Target, a DUF2018 family protein from Campylobacterales: MSELQYLPLLNVEYFKAFNNTENIEIQNAVKISLMMVKGFREILDELNFDEEKLRTLQFNLDDNYEVVEEIFKTMNESEIKKNLDDLLTQMVKLEMEIGDLILEHRHAS

Starting nanobody (VHH), numbered sequentially along the chain: EVQLVESGGGVVQPGGSLRLSCVASRILSQSLMIAWYRQTPGNQRDWLATIVRGGRTLYADSVKGRFTVSRDNAKNTVYLQMNSLRPEDTALYYCRDGRDTYWGQGTLVTVSS

The predicted pose of the binder on its target:
């Protein structure tokens, strides 16, 4: 996948942009997003390709996207809103890349 | 899983326009995201644009400003409006649900003088 190396959210440093928020809903959504990124890395480190775990992660990304989007829609302009806007974009890209990984594996087998 | 069928390809002159359609077999409101890709022989598929259920759109730099993705839930259809077409836009065009793991047949766009 030529695009995985360009997804900033795969670097844990990405999430430091959210350290200044005191909003518990944002804190929780960011924590879940970070857990999903860590989970993705763990799945990729497994000896065998695990399509079922990747599909479960896609489902969880959908759910988390909806939560973050609902928070984002209610916010006034701010630096944290800009950061959430980017997080929403990054989650979409990650889910698409997961789909591409599954597709590539199916065709290589 | 949603089955998607591409259509609307054809032959156009440089500077011309085409609108591609991506028709779903089920209600599109159940799909979080639908994406457009294109492929030339011997190359990997290139991502072009994505539309998300809430209306968010994303574009590759190569097509930003020239291509517009949109959706019509009543028709279970996603569109790719392509303007200011160039010879390098010649390719087989595909749409895909973000969670889907199949490619359809695609629709061919040829930009030639």
């Amino acid at each position: 996948m030529s695009e995985l190396q360009y997804l900033p959210l795969l670097n844990v440093e990405y999430f430091k942009a959210f350290n200044n928020t005191e909003n518990i809903e944002i804190q929780n959504a960011v924590k879940i997003s970070l857990m999903m990124v860590k989970g993705f890395r763990e799945i990729l480190d497994e000896l065998n390709f695990d399509e079922e775990k990747l599909r479960t992660l896609q489902f969880n990304l959908d759910d988390n996207y909806e939560v973050v989007e609902e928070i984002f829609k209610t916010m006034n302009e701010s630096e944290i809103k800009k950061n959430l806007d980017d997080l929403l974009t990054q989650m979409v890209k990650l889910e698409m890349e997961i789909g591409d990984l599954i597709l590539e594996h199916r065709h290589a087998s | 899983e949603v089955q998607l069928v591409e259509s609307g390809g054809g032959v156009v002159q440089p500077g011309g326009s085409l609108r591609l359609s991506c028709v779903a077999s089920r209600i599109l409101s159940q799909s979080l995201m639908i994406a457009w890709y294109r492929q030339t022989p011997g190359n990997q598929r290139d991502w072009l644009a994505t539309i998300v259920r809430g209306g968010r759109t994303l574009y590759a730099d190569s097509v930003k400003g020239r291509f517009t993705v949109s959706r019509d839930n009543a028709k279970n259809t996603v569109y790719l409006q392509m303007n200011s077409l160039r010879p390098e836009d010649t390719a087989l065009y595909y749409c895909r649900d973000g969670r889907d793991t199949y490619w359809g047949q695609g629709t061919l766009v040829t930009v030639s003088s």

All structures and effects on binding described here were computed, not measured.

## Mutant 1: R56I/R96N

R56I/R96N was a far poorer predicted binder than the starting design, which remained the reference. Binder R56, in CDR2, had formed salt bridges with target E69 and D85 and hydrogen-bonded to Y65, while binder R96, in CDR3, had paired with target D100. The mutant could not be placed reliably, plausibly because neither neutral replacement complemented those acids.

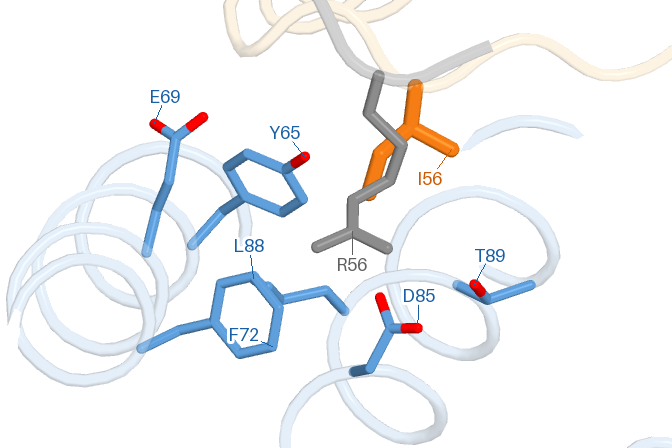
R56I beside target Y65, E69, D85 and L88, with the old side chain in gray, the new one in orange and target residues in blue. Each close-up shows one of several predicted models, with close polar atoms joined by dashes; the text goes by what most predictions agree on, which may be fewer bonds.

## Mutant 2: M33A/L58V

M33A/L58V was predicted to bind more weakly than the reference and was dropped. In CDR1, M33 had rested against target V92, E95 and M96, whereas alanine hardly reached that patch. In CDR2, L58 had covered target T89, V92 and K93, but valine retained only T89. Shortening both side chains around V92 may have removed too much packing in this setting.

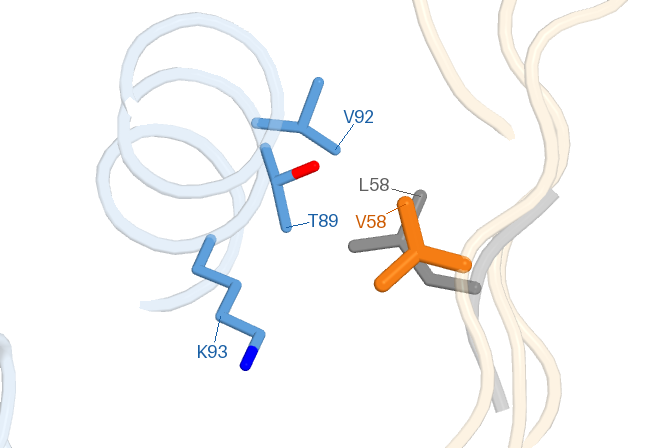
L58V with target T89, V92 and K93.

## Mutant 3: L32S/R56M

L32S/R56M was expected to be a much weaker binder and was not kept. No dependable complex emerged. The mutations removed a CDR1 leucine that had lain against target D62 and Y65, along with the charge that binder R56 had offered target E69 and D85. Methionine is long and flexible like arginine, but cannot form salt bridges.

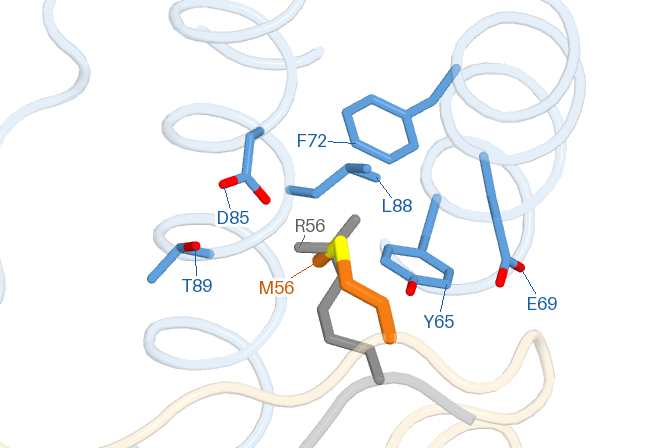
R56M near target Y65, E69, D85 and L88.

## Mutant 4: G98S/R99Y

The CDR3 pair G98S/R99Y was predicted to boost binding and became the reference. Serine preserved the backbone hydrogen bond to target Q58 and added a side-chain bond to E95. Tyrosine exchanged the salt bridge with target D62 for a hydrogen bond and lay against R55 and Q58. Binder T101 also gained a backbone bond to target H107. Either mutation could have contributed.

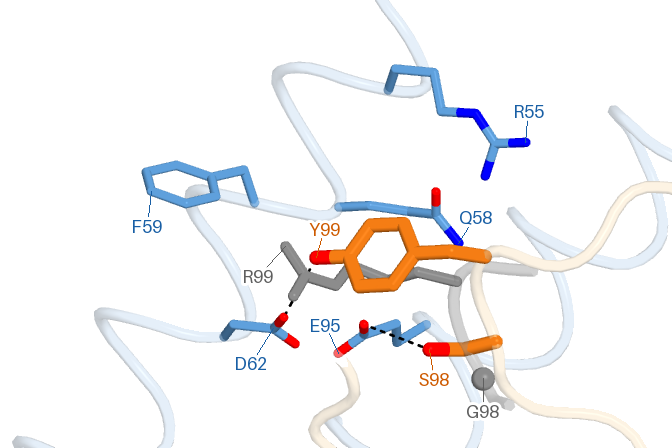
G98S/R99Y among target R55, Q58, D62 and E95.

## Mutant 5: L32Y/Y99L

L32Y/Y99L made a poorer predicted binder than the new reference and was set aside. Binder Y32 touched target D62 and E95 but gave up leucine's contact with Y65. Binder L99 only grazed target R55 and Q58, without the hydrogen bonds to R55 and D62. A purely aliphatic side chain seemed ill suited to this polar patch.

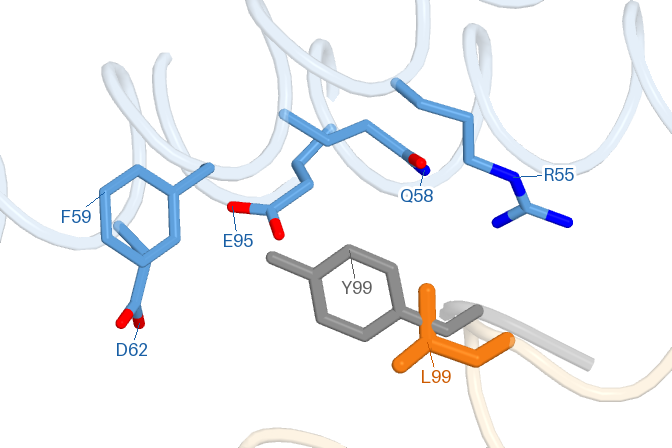
Y99L with target R55, Q58 and D62.

## Mutant 6: G54N/R56N

With G54N/R56N in CDR2, the nanobody was predicted to bind far more weakly, so the reference stood. Both asparagines hydrogen-bonded to target E69, which glycine had scarcely touched. However, arginine's contacts with target Y65, D85 and L88 disappeared and the binder shifted, separating its W47 and T50 from target M96. Short neutral amides apparently could not replace arginine's reach and charge.

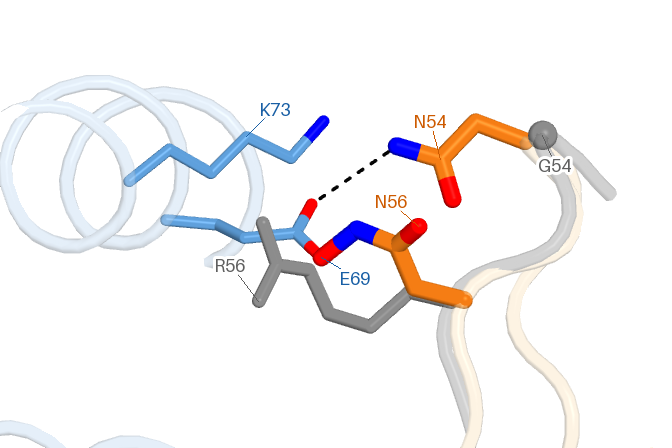
G54N/R56N near target E69 and K73, with the old binder superimposed on the new pose.

## Mutant 7: L32T/R96M

L32T/R96M was predicted to diminish binding sharply and was discarded. Threonine gained a hydrogen bond to target D62 but did not reach Y65. Methionine kept arginine's contact with target L103 while losing the salt bridge to target D100, suggesting that nonpolar contact alone might not suffice there.

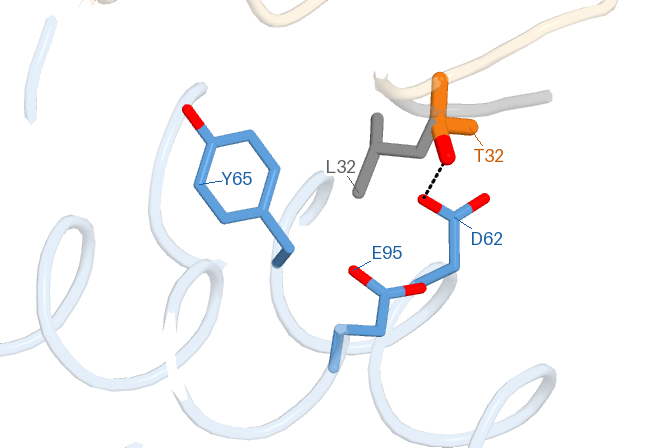
L32T beside target D62, Y65 and E95.

## Mutant 8: Y99R/D100H

Y99R/D100H left predicted binding about the same, and the reference was retained. Arginine restored the salt bridge to target D62 and leaned on F59 in place of R55 and Q58, seemingly an even trade. The binder's D100, in CDR3, had only brushed target L103, and histidine made no lasting contact.

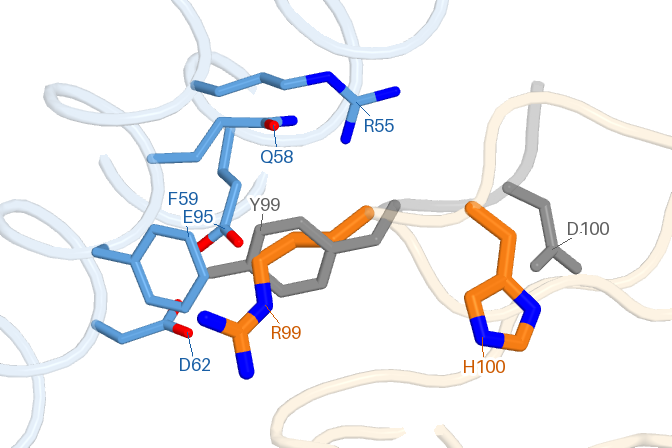
Y99R/D100H with target R55, Q58, F59 and D62.

## Mutant 9: R53N/L58Y

R53N/L58Y was a much poorer predicted binder and went no further. Asparagine abolished the salt bridge from CDR2 to target E66. Binder Y58 hydrogen-bonded to target Y65 but left K93, while binder R56 lost its own bond to Y65 and binder V52 parted from target V92. The bulky ring may have disturbed its neighbours.

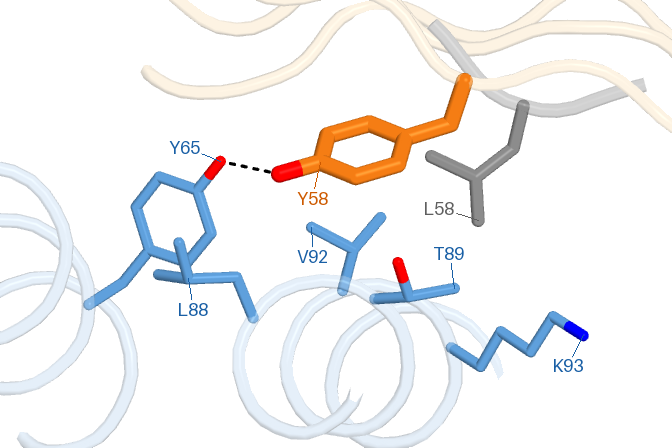
L58Y among target Y65, T89, V92 and K93.

## Mutant 10: L32F/M33A

L32F/M33A was predicted to bind more tightly, and both mutations entered the reference. Phenylalanine held on to target D62 and Y65 and extended to E95, while alanine surrendered most of methionine's packing. Binder R56 also gained contacts with target Y65 and the D85 backbone. M33A had been part of a weaker predicted binder in mutant 2, so its effect may depend on context, perhaps making room for the ring here.

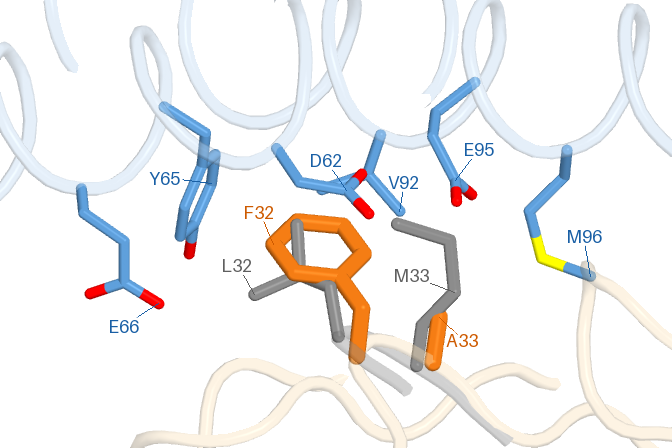
L32F/M33A with target D62, Y65, V92, E95 and M96.

## Mutant 11: G54A/L58S

G54A/L58S was expected to be a far weaker binder and was rejected. Alanine, like glycine, merely skimmed the target. Serine lost all of leucine's contacts with target T89, V92 and K93, probably being too small and polar to cover them. Binder R56 also lost hydrogen bonds to target T89 and the D85 backbone.

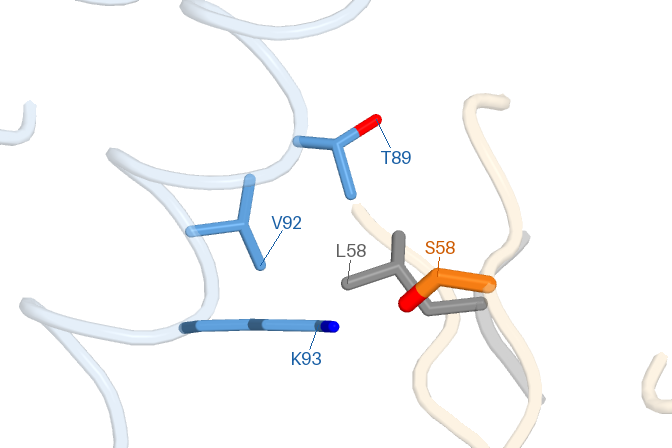
L58S opposite target T89, V92 and K93.

## Mutant 12: G54S/Y99R

For G54S/Y99R, predicted binding was essentially unchanged, and neither mutation was adopted. Serine settled against target Y65 and E69 and hydrogen-bonded to Y65, yet the added contacts brought no net gain. Arginine again paired with target D62 and kept the backbone bond to R55, supporting it as an alternative to tyrosine.

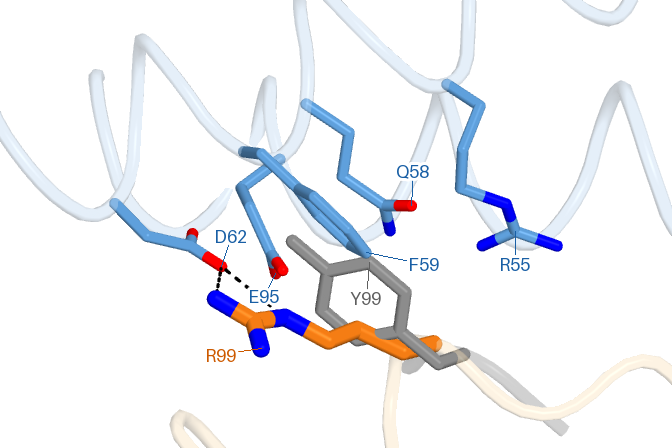
Y99R beside target R55, F59 and D62.

## Mutant 13: L58F/S98G

L58F/S98G was predicted to diminish binding, leaving the reference in place. Phenylalanine contacted target T89 and V92 but not K93, and, as with tyrosine at this position, binder R56 lost some of its hold on target Y65. Glycine kept the backbone bond to target Q58 but had no hydroxyl for E95. Both losses could have mattered.

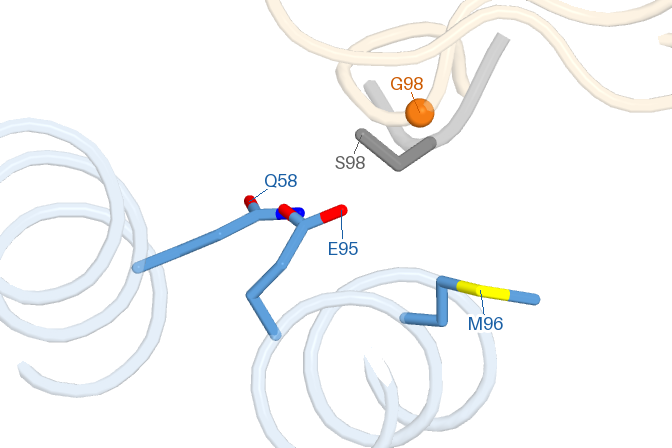
S98G with target Q58, E95 and M96.

## Mutant 14: R96Y/Y99N

R96Y/Y99N was predicted to bind more weakly and was not carried forward. Binder Y96 still met target L103 but could not form the salt bridge to target D100. Binder N99 kept a hydrogen bond to target D62 and touched F59, but lost R55 and Q58, perhaps because it was too short to span the patch.

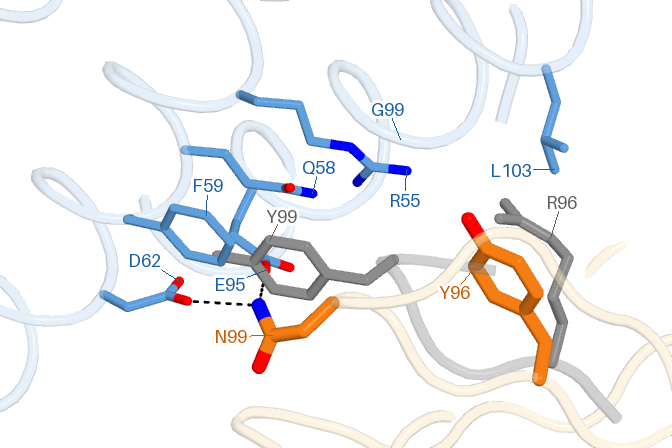
R96Y/Y99N with target R55, Q58, F59, D62 and L103.

## Mutant 15: F32G/D100T

F32G/D100T gave a far poorer predicted binder and was abandoned. Threonine, like aspartate, stayed at the fringe of target L103. Glycine lost the ring's contacts with target D62, Y65 and E95. Although binder Q30 picked up target D62 and D63, binder T50, V52 and R53 all lost contacts, hinting that the ring had also helped seat CDR2.

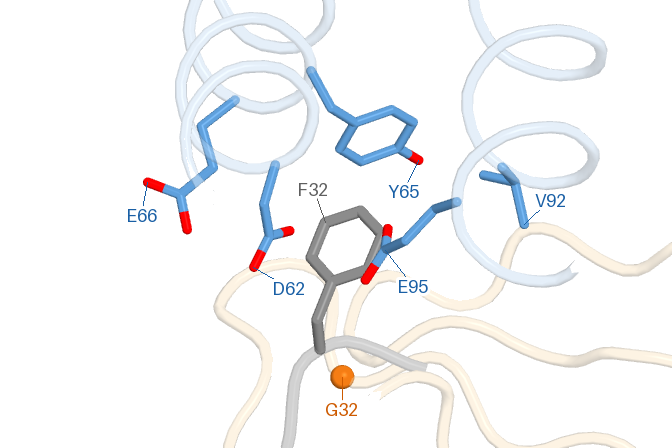
F32G near target D62, Y65, E66 and E95.

## Mutant 16: L58V/D100A

L58V/D100A was expected to be a stronger binder and took over as the reference. Unlike in mutant 2, valine reached target T89, V92 and K93 alike. Binder A100 made a backbone hydrogen bond to target R55. In the framework, Y37 gained contact with target D100 and W47 with target L4 and K93, although binder Y99 and T101 lost some hydrogen bonds. The smaller side chains may have let the framework sit closer.

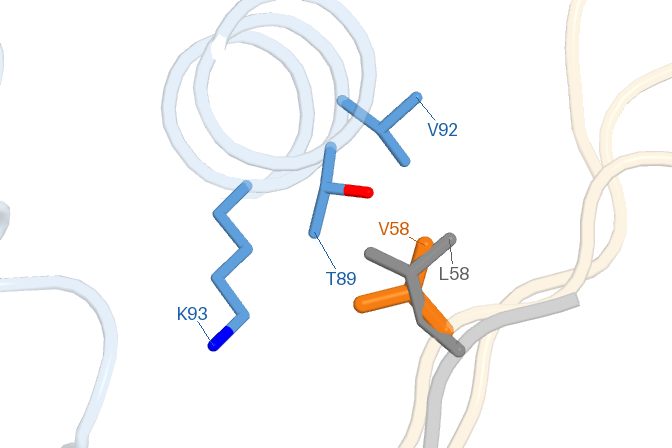
L58V against target T89, V92 and K93.

## Mutant 17: R56Y/Y99L

R56Y/Y99L was predicted to bind much more weakly and did not replace the reference. Tyrosine lay against target Y65 and E69 but reproduced none of arginine's salt bridges or hydrogen bonds. Leucine again made only glancing contact with target R55 and Q58 and none with D62. Losing polar interactions in both loops was the likely cause.

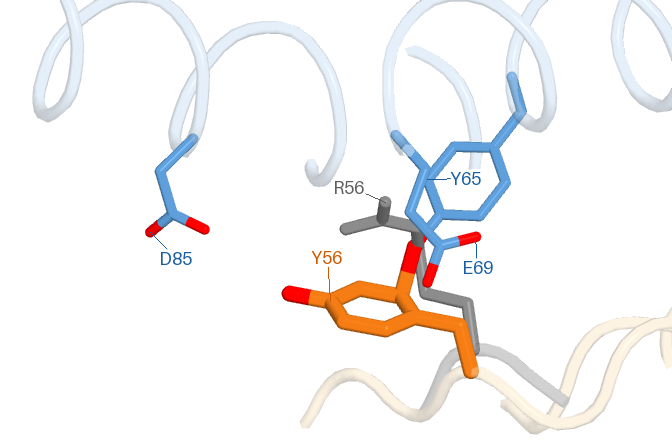
R56Y near target Y65, E69 and D85, with the old binder superimposed on the new pose.

## Final design

The best design was mutant 16, a far better predicted binder than the start, carrying L32F/M33A/L58V/G98S/R99Y/D100A: EVQLVESGGGVVQPGGSLRLSCVASRILSQSFAIAWYRQTPGNQRDWLATIVRGGRTVYADSVKGRFTVSRDNAKNTVYLQMNSLRPEDTALYYCRDSYATYWGQGTLVTVSS

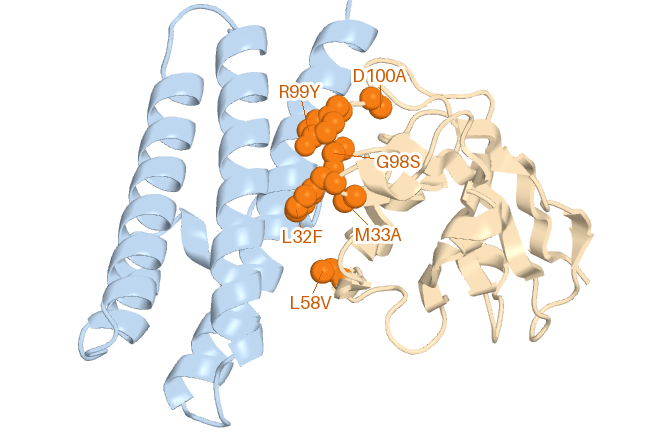
The final complex, with the target in pale blue, the binder in pale orange and side chains that differ from the start as orange spheres.

## What the predictions favored

On this helical, acid-rich surface, the predictions favored binder arginines at 56 (facing target E69 and D85), 53 (E66) and 96 (D100). Every mutant that replaced one fared worse, and always by a large margin when R56 was involved. Because mutations came in pairs, all single-position preferences remain inferences.

For packing, the predictions favored binder F32 across target D62, Y65 and E95, with a small A33 beside it, and valine or leucine at binder 58 over target T89, V92 and K93. In CDR3, they favored serine at 98 to bond with target E95, and tyrosine or arginine at 99 to lie along the helix and offer target D62 a polar tip. Binder position 100 needed no acid, and alanine served in the best design.

The changes to avoid were neutral replacements for the three arginines, glycine or small polar residues at binder 32, serine or aromatic rings at 58, and leucine or asparagine at 99.